# A minibinder for bacterial 3-hydroxyacyl-ACP dehydratase

Target, bacterial 3-hydroxyacyl-ACP dehydratase: MKFPVPAERLIPHRLPMRLIETLESCDGETGVVRVRSDFGNPFIEGDGTLAAPALLELLAQSYAAVQGYADCCAGEPMRRGYLVGARRVEFFHAAKAKDSLKVEVHAVGSFQGFVVVEGKVLRDGVLLAKGSFKLWIVPNESLRG

Starting binder: VNWKEIAKSLSPEQAAQLLIIYQIDKALKKEKEKNGSPVVVLDFDQEDEILTEIKNVDPKVFKDYN

All structures here are computer models, and all binding effects are predicted from them, not measured.

## The binder's second helix and strand

Q17R and I21E, made together with W3V+I24L, are predicted to diminish binding. In the starting binder, which remains the parent sequence, Q17 hydrogen-bonds to target H13, and I21 lies against target F43, P53 and E57. A glutamate there could be repelled by E57, but the variant cannot be placed reliably, so this is conjecture.

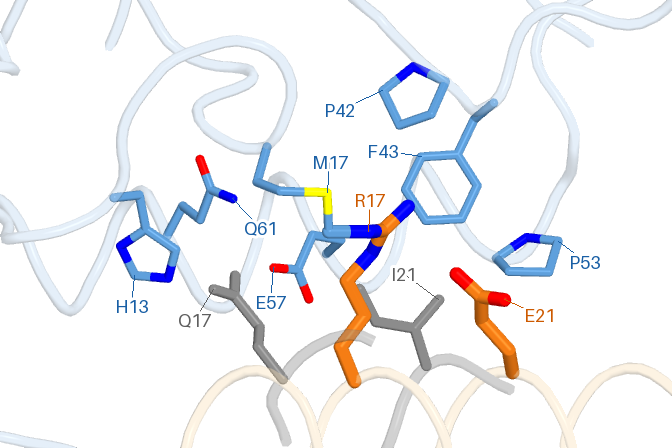
Q17R and I21E near target H13, F43, P53 and E57, with old side chains gray, new ones orange and target residues blue. These views use one predicted model apiece and draw its polar contacts as dashes; the description keeps to bonds found in a majority of the models.

V1Q+D45W is a poorer predicted binder, again without a trustworthy model of the complex. The parent's V1 makes a backbone hydrogen bond to target E45, while its D45, on the strand, forms a salt bridge with target K134. Tryptophan cannot supply that charge, a plausible cost.

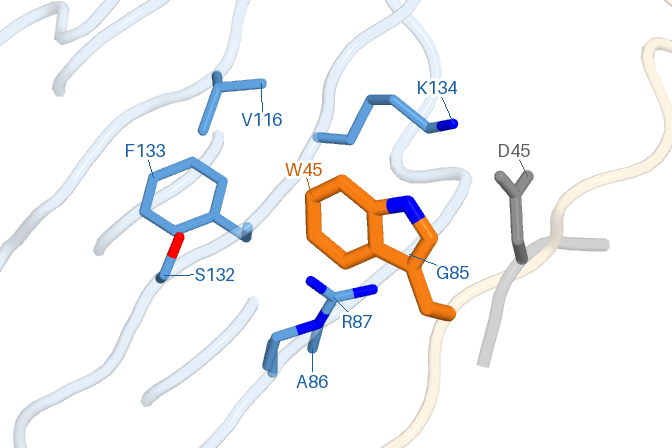
D45W beside target G85, A86, R87 and K134.

With V1M+V39E+E47S, predicted binding is improved. M1 reaches target F43, and S47 replaces a salt bridge to target K134 with a hydrogen bond. E39 touches target F92 but brings a like charge close to target E90. The contacts do not reveal which swap helps, and all three enter the parent sequence.

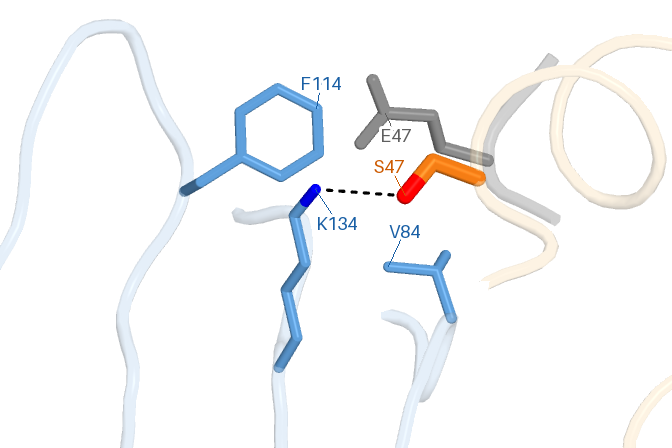
E47S with target V84, F114 and K134.

L28I+F44W is predicted to boost binding greatly. In the second helix, I28 keeps leucine's contacts with target A52, P53 and F91. On the strand, W44 retains the backbone hydrogen bond to target A86 and extends to L83, while binder V40 gains a backbone bond to target F91. The larger ring may fill this nonpolar site better, though neither swap is tested alone. Both are carried forward.

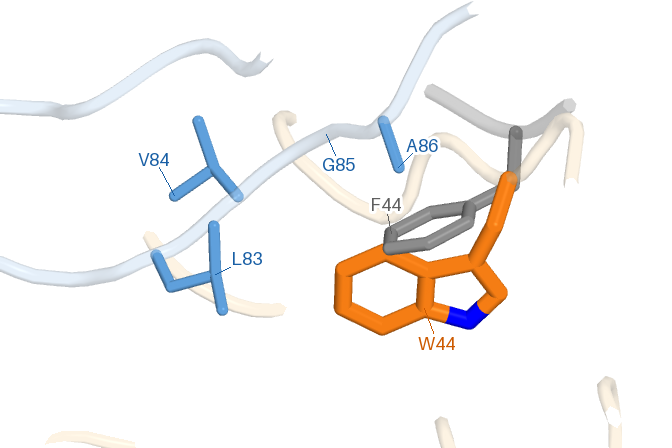
F44W against target L83, V84, G85 and A86.

## Around target M17, R80 and F91

The variant I6L+Q14D+S47M+I50M is far less likely to bind, by the model. Binder Q14 donates hydrogen bonds to the backbone of target R14 and L15, which aspartate cannot do. D14 instead pairs with target R80, and binder E13 loses its own salt bridge there. M47 gives up the bond to target K134, M50 leaves target V84, and the binder shifts position, so the cause may be spread widely.

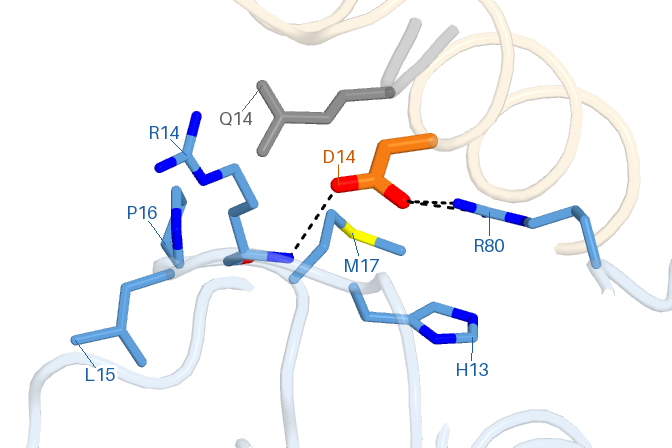
Q14D near target R14, L15, M17 and R80.

Predicted binding is sharply reduced by W3F+E13W+Q14L+V40W. W13 spreads over target P12, H13, R80 and Y82, and W40 adds contact with target A52. However, the salt bridge to R80 and the hydrogen bonds of binder Q14 both disappear. Added nonpolar surface seems a poor exchange for these polar pairings.

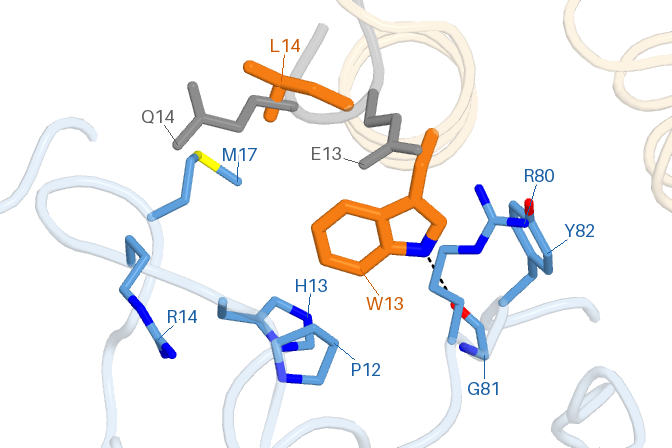
E13W and Q14L among target H13, R14, M17, R80 and Y82.

Q14L+L42F+Q46L is inferior by the score. L14 touches target M17 but again lacks the glutamine's hydrogen bonds. On the strand, F42 keeps the backbone bond to target V89 while losing the one to R88, perhaps because the ring fits less easily. L46 preserves its backbone bond to target V84.

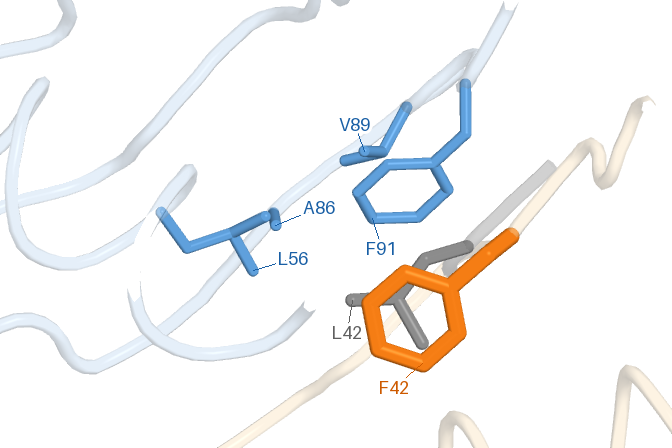
L42F beside target A86, V89 and F91.

I20M+D25I is a much poorer predicted binder. In the parent's second helix, I20 rests on target Y82 and D25 on target P53. Both swaps offer nonpolar side chains to these ring-bearing partners, yet no dependable binding mode emerges, leaving the loss unexplained.

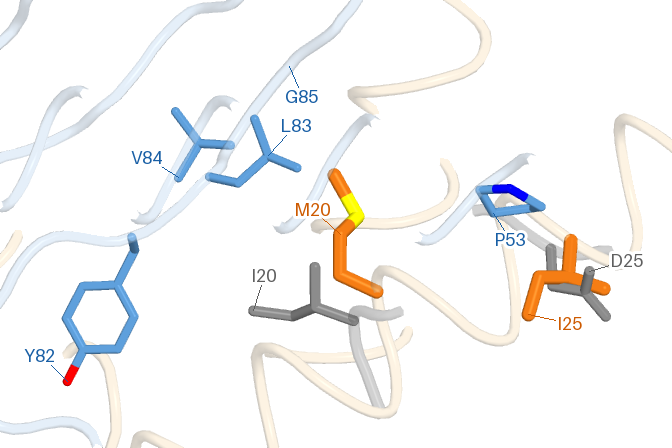
I20M and D25I near target P53, Y82 and L83.

The model rates L10I+E13N+I50V+L51M as less likely to bind. I10 keeps leucine's contacts with target P16 and M17, but neutral N13 lets go of target R80. In the third helix, V50 loses target V84, and M51 moves there from target F114 and W136. Binder D45 also switches from target K134 to R87. The missing charge at position 13 is one of several possible causes.

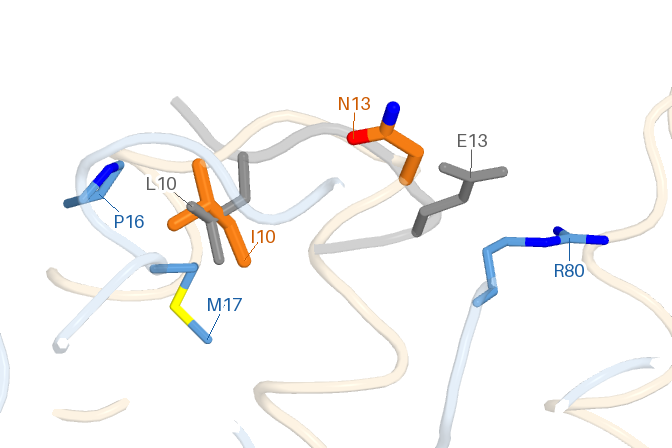
L10I and E13N with target P16, M17 and R80.

## Facing target L56 and the neighboring strand

Predicted binding is essentially unchanged by I24V+V41T. The shorter V24 keeps target P53 and L56 but no longer reaches L83, and T41 sits against target R88 and E90 as valine does. The L83 contact from this position therefore appears dispensable. The parent sequence stays as it is.

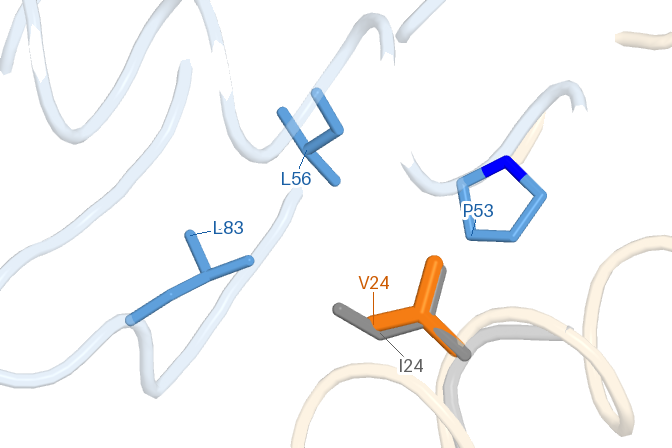
I24V facing target P53, L56 and L83.

I6L+Q17F+L42F is predicted to diminish binding greatly. L6 still touches target P42 and F43, whereas F17 trades the hydrogen bond to target H13 for contact with H13 and Y82. F42 keeps its backbone bonds this time but loses contact with target A86 and F91, and binder V40 loses its backbone bond to F91. Both variants containing F42 thus disturb the strand pairing, which suggests that leucine fits better.

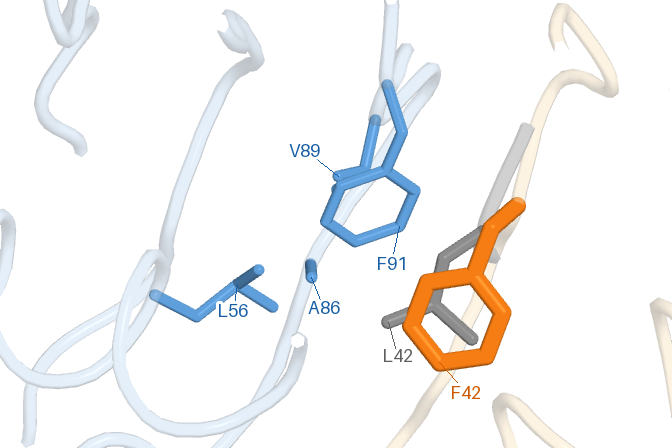
L42F with target L56, A86, V89 and F91.

I24V+N35T+V41T+D45E is superior by the score and becomes the parent sequence. V24 and T41 behave as before, when they made no clear difference, which points to N35T, D45E or the combination. T35 has no lasting contact with the target, while binder E45 preserves the salt bridge to target K134. Its longer side chain may form that bridge more comfortably, although the contacts show no obvious advantage and binder S47 loses its hold on target V84 and K134.

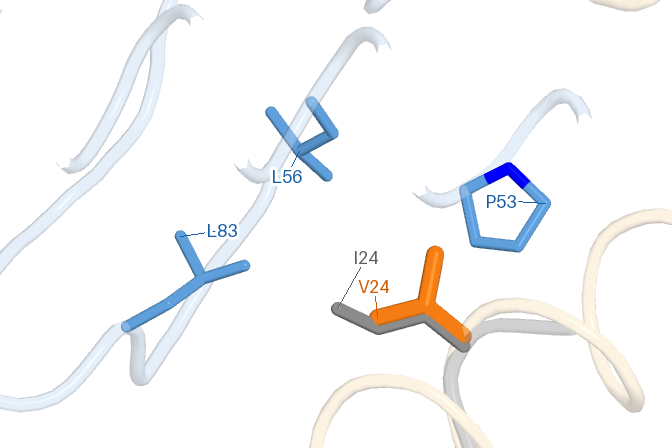
I24V next to target P53, L56 and L83.

## Around target K134, R80 and Y82

With M1L+I21H+E45W, predicted binding is greatly reduced. L1 reproduces methionine's contacts, and H21 keeps those of isoleucine while adding a hydrogen bond to target E57. W45, however, loses the bridge to target K134 and only grazes V84, G85 and A86. As with the earlier tryptophan here, the lost charge is a likely contributor.

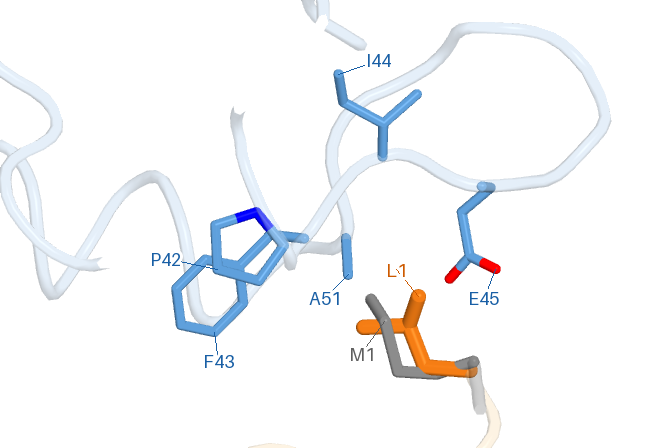
M1L near target F43, E45 and A51.

E13S+E45H is far inferior by the score. S13 no longer engages target R80, and H45 merely brushes target V84 and G85, with no bridge to K134. Polarity alone apparently cannot replace these acids, though the cost cannot be divided between them.

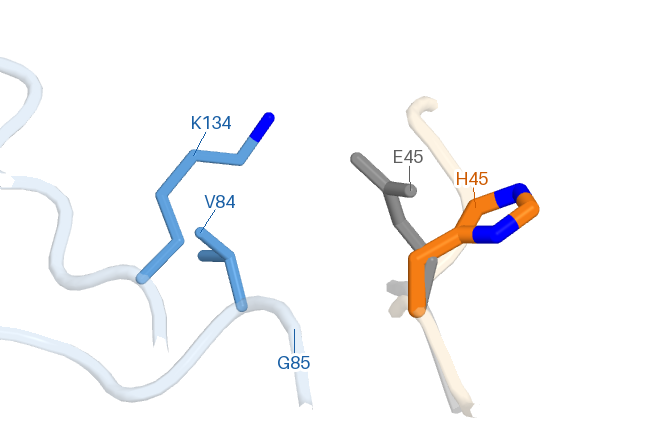
E45H beside target V84, G85 and K134.

The model finds E13Y+V24L much less likely to bind. Y13 contacts target P12, H13, R80 and Y82 and hydrogen-bonds to H13 and the G81 backbone, but cannot form the salt bridge. L24 reaches target L83 while losing P53. As with W13, a broader footprint does not seem to repay the missing charge, although L24 may share the cost.

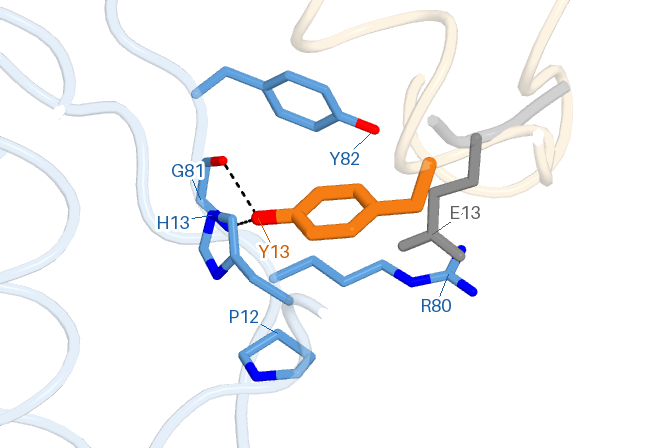
E13Y among target P12, H13, R80, G81 and Y82.

S11T+E13D leaves predicted binding about the same and is not carried forward. Binder position 11 stays clear of the target, and the shorter D13 still forms the salt bridge with target R80. Set beside the neutral replacements, this suggests that charge matters more than length at position 13.

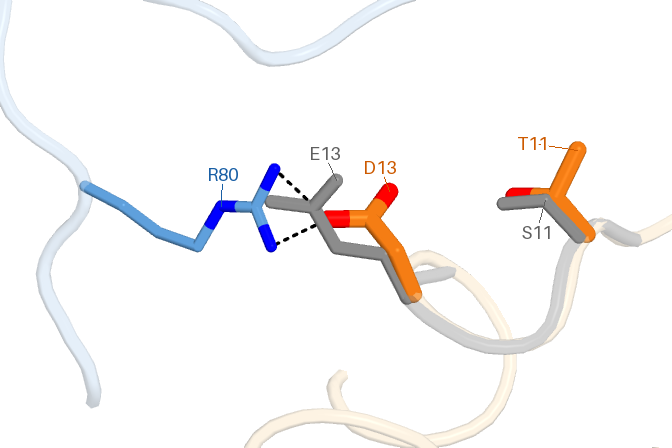
E13D and S11T with target R80.

L10F+E13V+L18I+I20W is predicted to diminish binding severely. V13 abandons target R80, F10 exchanges target M17 for P42, I18 loses target F43, and W20 loses target Y82. The binder also shifts, suggesting that altered side-chain shapes compound the loss of the salt bridge.

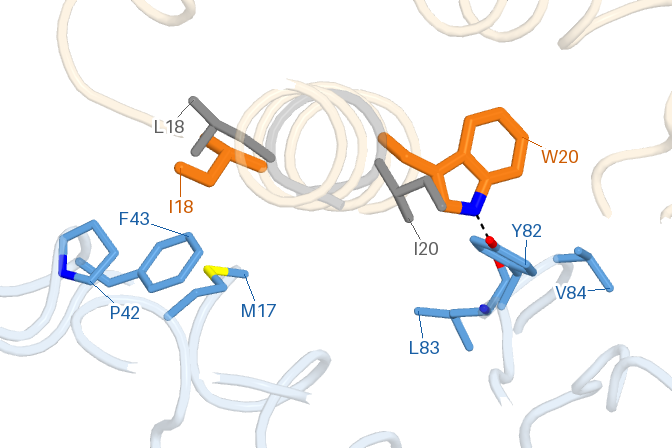
I20W and L18I near target M17, F43, Y82 and L83.

Q14T+Q46R is a far poorer predicted binder. T14 still touches target M17 but seems too short to hydrogen-bond to the backbone of R14 and L15. R46 keeps its backbone bond to target V84 but no longer nestles against it. Losing the Q14 bonds is common to every replacement at that position, though none is tested alone.

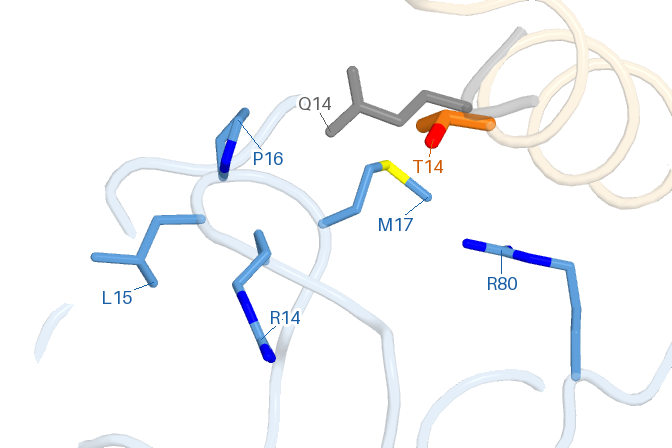
Q14T beside target R14, L15 and M17.

## The interface as a whole

The best design carries V1M+I24V+L28I+N35T+V39E+V41T+F44W+D45E+E47S. It is a far better predicted binder than the start, and its interface is modelled with confidence.

Final binder: MNWKEIAKSLSPEQAAQLLIIYQVDKAIKKEKEKTGSPEVTLDWEQSDEILTEIKNVDPKVFKDYN

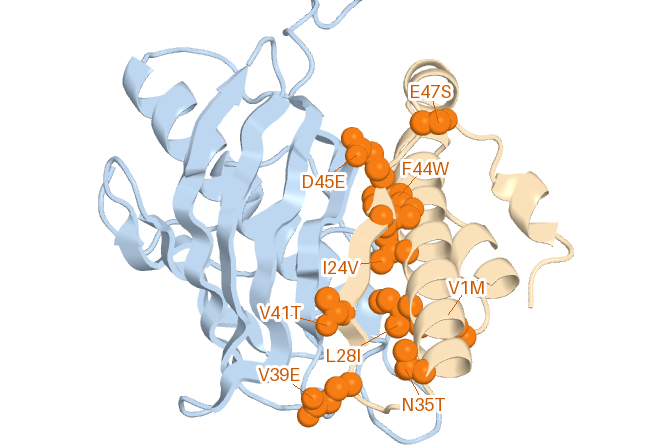
The final complex, with the target pale blue, the binder pale orange and side chains that differ from the start as orange spheres.

The predictions favor a binder that pairs its backbone with the target's V84–F91 strand, using positions 40, 42, 44 and 46. Leucine suits position 42, and tryptophan at 44, introduced with I28, accompanies the largest gain. Alongside, the second helix presents aliphatic side chains: L18 and I21 to target F43, I20 to Y82, and V24 and I28 to the patch around P53.

The favored polar contacts are specific: glutamate or aspartate at binder position 13 for target R80, an acid at 45 for target K134, and glutamine at 14 for the target's R14–L15 backbone. Q17, which bonds to target H13, also appears worth keeping. Although these readings come from combined swaps, the predictions weigh against removing either acid, replacing either glutamine, or adding aromatic bulk at binder positions 13, 20, 42 and 45, even where it creates new contacts.